A binder at this site has to cover greasy side chains while also satisfying the charges and backbone groups that lie among them. The target is the PIN domain nuclease of a Microbacterium toxin-antitoxin system, and the site mixes helical leucine, methionine and valine with aspartate, glutamate and arginine.

The target sequence: MTSFLLDTHVWLWMLDDNPRLRGRIRAIVQDESSDLHLSAASLWEISIKMHQGRLRLAGSTEEHLRDRLRVTRVSAVPIDASDAFAAGALPHHHADPFDRMIVTHARALKVPLLTADPRLAAYDVETVMD

The starting binder, a nanobody of 117 residues: EVQLVESGGGLVQPGGSLRLSCVGSGRFSRYTIAGWYRQAPGQEPEFLARIVLNRYTEYADSVKGRFTISRDLAKSTVYLQMDYLKPEDTAVYYCNALSLLYGDTAWGQGTQVTVSS

Residues are numbered sequentially along each chain, not by an antibody scheme, and the binder's three recognition loops are called CDR1, CDR2 and CDR3. All structures here are computed, so every effect on binding is a prediction rather than a measurement. Each variant is compared with the current lead, which at first is the starting binder.

In the binder's CDR2, Leu53 rests on target Met14 and Thr72, Asn54 grazes target Gln30, and Arg55 hydrogen-bonds to the target backbone at Ser34 and Thr72. What is the expected outcome of lysine in place of Leu53, arginine in place of Asn54 and glutamate in place of Arg55? Probably diminished binding. No reliable bound arrangement emerges. Adding charge at a greasy contact and reversing a charge beside the target backbone could both hurt, but the swaps cannot be judged separately.

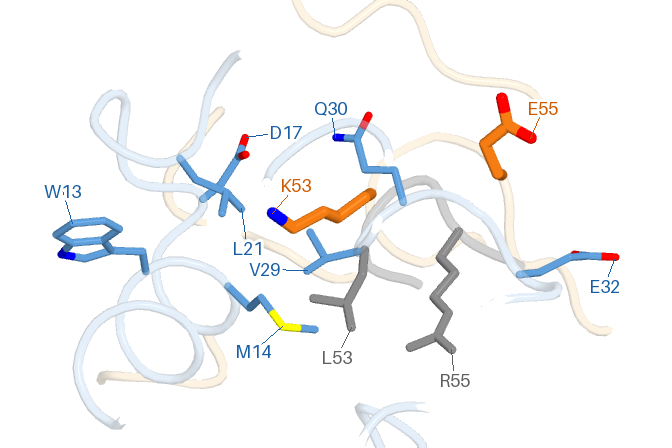
Lysine in place of Leu53 and glutamate in place of Arg55 are overlaid on the earlier pose near target Met14, Gln30 and Glu32, with old side chains gray, new ones orange and target residues blue. The close-ups each come from a single predicted structure, whose polar contacts are dashed; a bond that most other predictions lack is treated as absent in the text.

Arg30 in CDR1 forms a salt bridge with target Asp16 and hydrogen-bonds to the target backbone at Asp16 and Asp17. Weaker or stronger: the binder with tyrosine in place of Arg30? Weaker, by prediction. The variant's placement is uncertain, but a neutral ring presumably cannot replace a positive charge against this acidic patch.

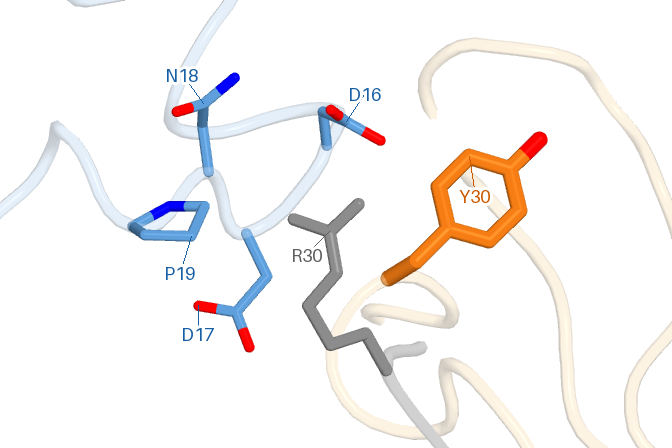
Tyrosine in place of Arg30 is overlaid on the earlier pose near target Asp16, Asp17 and Pro19.

Imagine methionine in place of Thr32, a CDR1 residue that lies against target Asp16 and Asp17. How would affinity compare? It is predicted to be lower than the current lead's. With no dependable complex to inspect, one can only suspect that methionine is too long for the space.

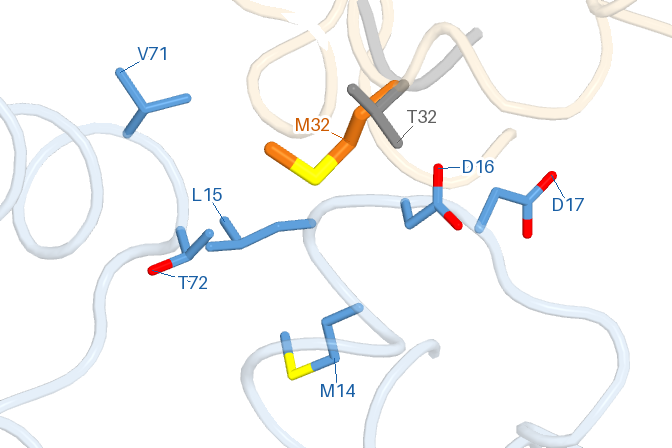
Methionine in place of Thr32 is overlaid on the earlier pose near target Leu15, Asp16 and Asp17.

In CDR3, Leu100 contacts target Leu15, Arg68 and Val71, while Leu101 contacts target Leu15 and Asp16. What should we expect from phenylalanine in place of Leu100 and methionine in place of Leu101, together with aspartate in place of Asn54, which brushes target Gln30? Probably diminished binding. The model settles on no clear pose. The reshaped CDR3 may fit poorly, though the added negative charge could equally be responsible.

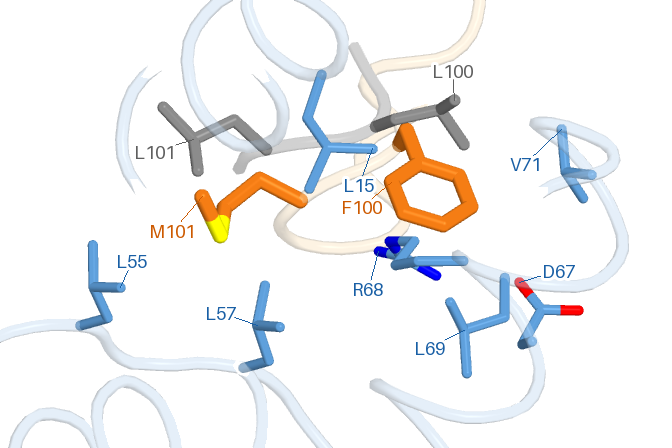
Phenylalanine in place of Leu100 and methionine in place of Leu101 are overlaid on the earlier pose near target Leu15, Arg68 and Val71.

Tyr56 in CDR2 leans on target Arg73 and hydrogen-bonds to the backbone of target Val71. Is the binder weaker or stronger with arginine in place of Tyr56? Weaker, in the model. Its contacts are unresolved, but the swap removes a ring and would put a positive charge beside a target arginine, a plausible source of repulsion.

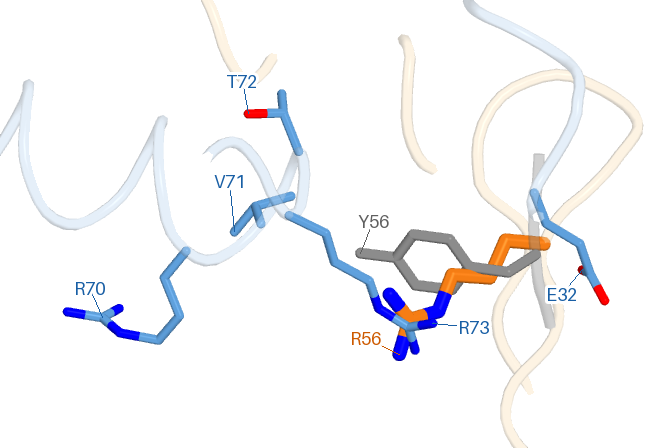
Arginine in place of Tyr56 is overlaid on the earlier pose near target Val71 and Arg73.

Suppose the only change is asparagine in place of Ser99, a CDR3 residue with no consistent target contact. How would affinity compare? Predicted affinity is far higher, and this variant becomes the current lead. Asn99 hydrogen-bonds to target Asp16, and binder Leu100 gains a backbone-to-backbone hydrogen bond with target Leu15. The longer amide probably spans a gap that serine cannot, helping to seat the loop.

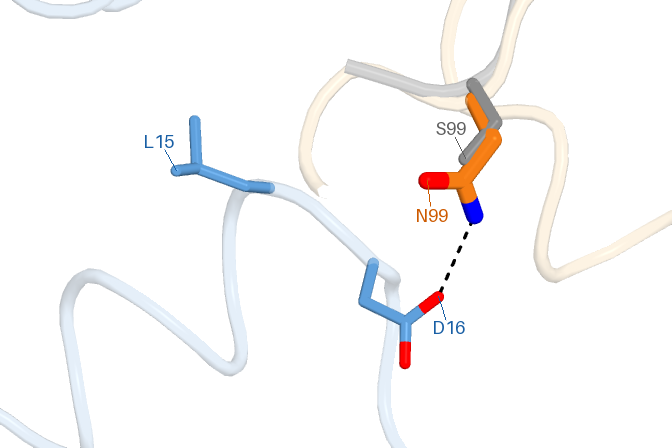
Asparagine in place of Ser99 is shown with target Leu15 and Asp16.

Tyr31 in CDR1 has no lasting contact with the target. What is the expected outcome of phenylalanine in place of Tyr31? Probably unchanged binding, and the swap is not kept. The new ring also stays clear of the target, so the lost hydroxyl seems to have had no job at the interface.

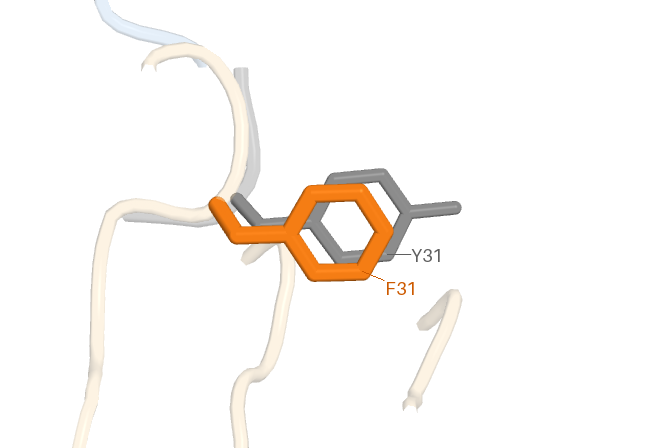
Phenylalanine in place of Tyr31 is shown with no target residue close enough to draw.

Weaker or stronger: the binder with valine in place of Leu53, the CDR2 residue resting on target Met14 and Thr72? Stronger, by prediction, so Val53 joins Asn99 in the current lead. Valine only skims target Met14, Gln30 and Thr72, but binder Asn54 now settles against target Gln30. A shorter hydrophobic side chain may let its neighbour approach more closely.

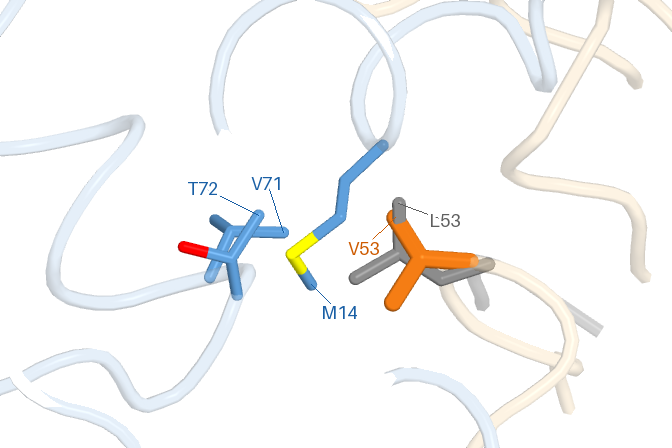
Valine in place of Leu53 is shown with target Met14, Val71 and Thr72.

Picture the current lead with isoleucine in place of Leu101, which sits against target Leu15 and Asp16. How would its affinity compare? It is computed to be far lower, and no trustworthy pose is found. The two side chains are equal in size and similarly greasy, which points to shape: isoleucine branches right beside the backbone and may crowd this part of CDR3.

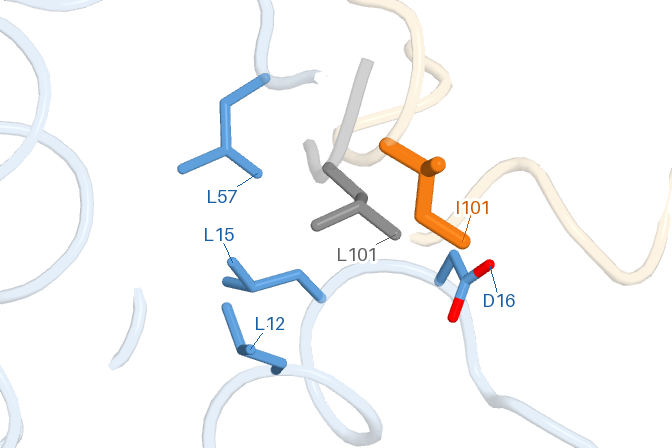
Isoleucine in place of Leu101 is overlaid on the earlier pose near target Leu12, Leu15, Asp16 and Leu57.

Binder Thr32 now touches target Leu15, Asp16 and Asp17 and hydrogen-bonds to that leucine's backbone, while binder Tyr31 and Ala34 make no regular contact. What should we expect from phenylalanine in place of Tyr31, serine in place of Thr32 and valine in place of Ala34? Probably improved binding, and all three swaps enter the current lead.

Ser32 keeps the bond and the contact with target Leu15, Phe31 grazes target Asp17, and Val34 stays off the target. Binder Val53 closes on target Met14 and Thr72, and Arg71 of the binder's framework gains a salt bridge with target Asp17. Phe31 alone made little difference earlier, so the other swaps may be adjusting the fit, but neither is tested by itself.

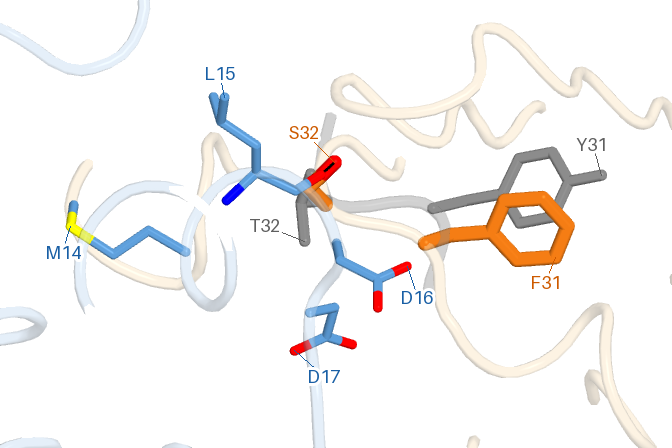
Serine in place of Thr32 and phenylalanine in place of Tyr31 are shown with target Leu15, Asp16 and Asp17.

Binder Arg55 now hydrogen-bonds to the target backbone at Val29, Asp31, Ser34 and Thr72. Binder Tyr56 lies against target Glu32, Val71 and Arg73, and binder Leu101 pairs backbones with target Leu15. Weaker or stronger: leucine in place of Arg55, glutamate in place of Tyr56 and asparagine in place of Leu101? Far weaker, the model predicts, with no convincing bound arrangement. Three well-connected residues change character at once, so the blame cannot be divided.

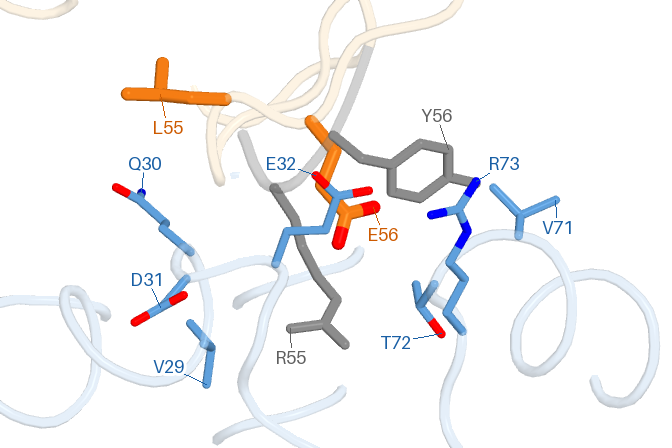
Leucine in place of Arg55 and glutamate in place of Tyr56 are overlaid on the earlier pose near target Gln30, Glu32, Val71 and Arg73.

Imagine only histidine in place of Arg55, which besides its hydrogen bonds touches target Gln30, Glu32 and Leu36. How would affinity compare? Predicted affinity is much lower. Histidine still meets target Gln30 and Glu32 but makes none of the backbone bonds, and binder Ser32 and Asn54 lose their packing against target Leu15 and Gln30, respectively. It probably lacks the reach and the array of hydrogen-bond donors that arginine offers to backbone carbonyls.

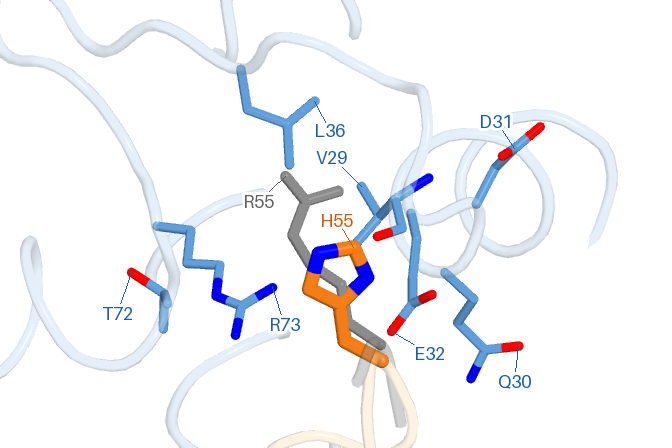
Histidine in place of Arg55 is shown with target Val29, Gln30, Glu32 and Thr72.

What is the expected outcome of methionine in place of Arg55, that same partner of the target backbone? Probably greatly diminished binding. Methionine lies against target Val29, Gln30, Thr72 and Arg73, and binder Leu101 picks up target Leu57 and Ala58, but binder Ser32 and Val53 lose packing. A long, flexible side chain is apparently not enough without hydrogen-bond donors at its tip.

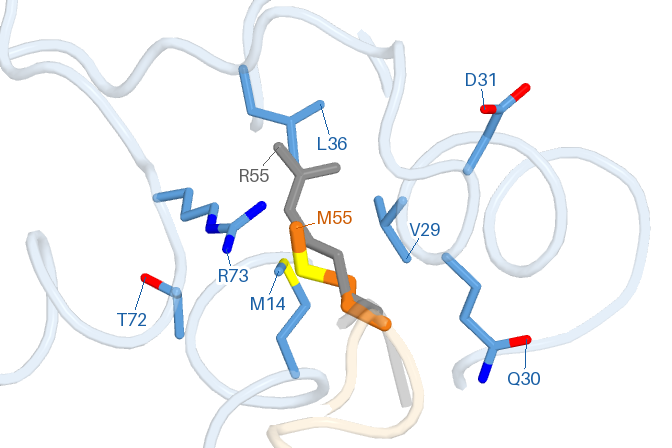
Methionine in place of Arg55 is shown with target Val29, Gln30, Thr72 and Arg73.

Is the binder weaker or stronger with aspartate in place of Tyr56, the residue lying among target Glu32, Val71 and Arg73? Much weaker, by prediction. Asp56 forms a salt bridge with target Arg70, and the binder shifts. Its Arg27 and Ser29 engage target Asp16 and Asp17, while its Arg30 loses the bridge to target Asp16 and its Ser32 releases target Leu15. The new polar pairings seem a poor trade for the seating that the ring supports.

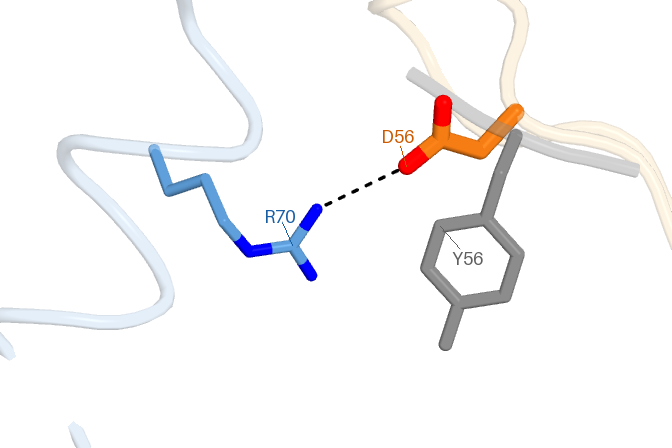
Aspartate in place of Tyr56 is shown beside target Arg70, with the old binder overlaid on the new pose.

Consider phenylalanine in place of Leu101, which touches target Leu15 and Asp16. How would affinity compare? Modelled affinity is roughly unchanged, and the current lead keeps leucine. Phe101 preserves the backbone bond to target Leu15, adds one to target Ala58 and reaches target Leu12, Leu55 and Leu57. Binder Phe31 and Asn99 gain hydrogen bonds too, while binder Arg55 loses contact with target Glu32. The contacts do not explain why so much gain brings no benefit. Phenylalanine may be tolerated because, like leucine, it has no branch beside the backbone.

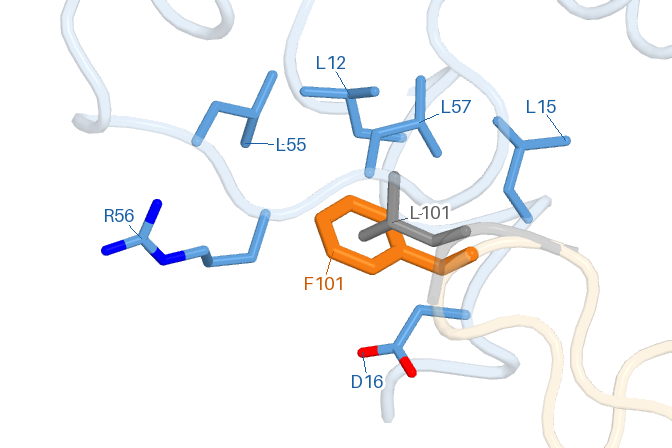
Phenylalanine in place of Leu101 is shown with target Leu12, Leu15, Leu55 and Leu57.

Binder Val53 nestles against target Met14 and Thr72. What should we expect from asparagine in place of Val53? Probably diminished binding. Asn53 hydrogen-bonds to the backbone of target Met14, and binder Leu101 gains target Leu57 and Ala58. However, binder Arg55 loses its contact with target Glu32 and its bond to target Thr72. A polar group at this greasy spot may cost more than its new bond earns.

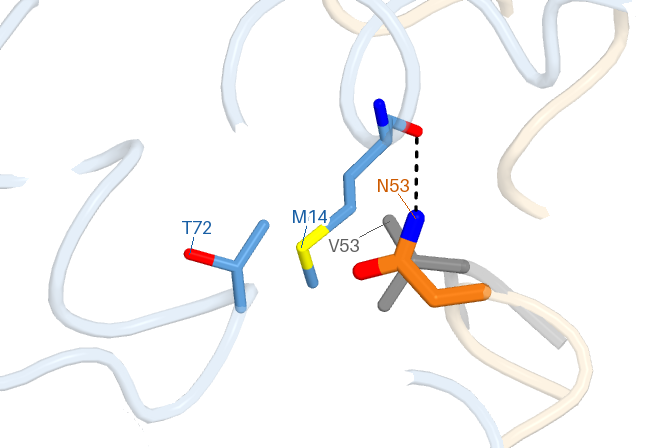
Asparagine in place of Val53 is shown with target Met14 and Thr72.

Binder Leu100 fits among target Leu15, Arg68 and Val71, and its backbone hydrogen-bonds to that leucine and arginine. Weaker or stronger: aspartate in place of Leu100? Far weaker, in the prediction, and the binder cannot be placed with any certainty. Despite the nearby target arginine, burying a carboxylate between hydrophobic side chains is likely to be costly.

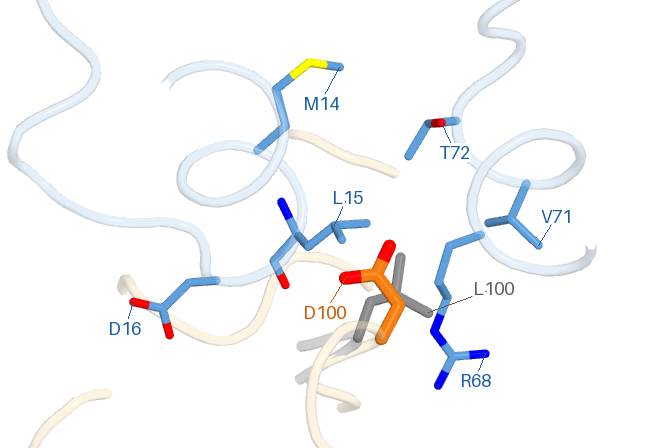
Aspartate in place of Leu100 is overlaid on the earlier pose near target Leu15, Arg68 and Val71.

The best design overall carries phenylalanine in place of Tyr31, serine in place of Thr32, valine in place of Ala34, valine in place of Leu53 and asparagine in place of Ser99. It is predicted to bind far better than the starting binder, with a confidently modelled interface.

Its sequence: EVQLVESGGGLVQPGGSLRLSCVGSGRFSRFSIVGWYRQAPGQEPEFLARIVVNRYTEYADSVKGRFTISRDLAKSTVYLQMDYLKPEDTAVYYCNALNLLYGDTAWGQGTQVTVSS

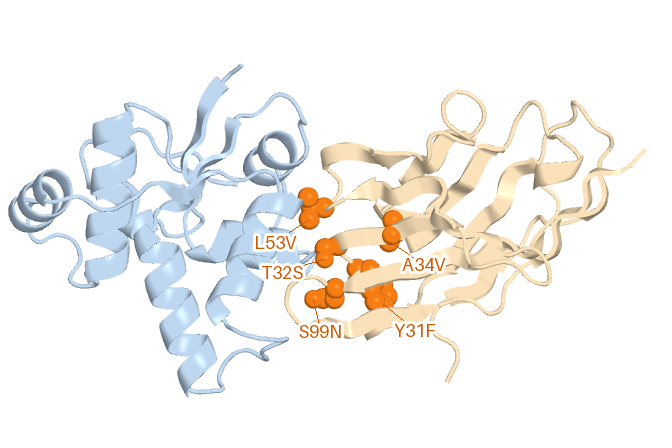
The whole final complex is shown with the target pale blue, the binder pale orange and the side chains that differ from the start as orange spheres.

The predictions favor a binder that grips this target's backbone while covering its hydrophobic patches. In CDR2, they favor arginine at 55 to donate hydrogen bonds to the target backbone, tyrosine at 56 against target Val71 and Arg73, and a compact hydrophobic valine at 53 beside target Met14. In CDR3, they favor asparagine at 99 to reach target Asp16 and leucines at 100 and 101 around target Leu15, with phenylalanine an equal alternative at 101. In CDR1, they favor arginine at 30 opposite target Asp16 and a small side chain at 32.

They disfavor histidine or methionine at binder position 55, either charge at 56, asparagine at 53, aspartate at 100, branching beside the backbone at 101, tyrosine at 30 and a long side chain at 32. They also suggest that a new contact helps only if the rest of the interface stays seated.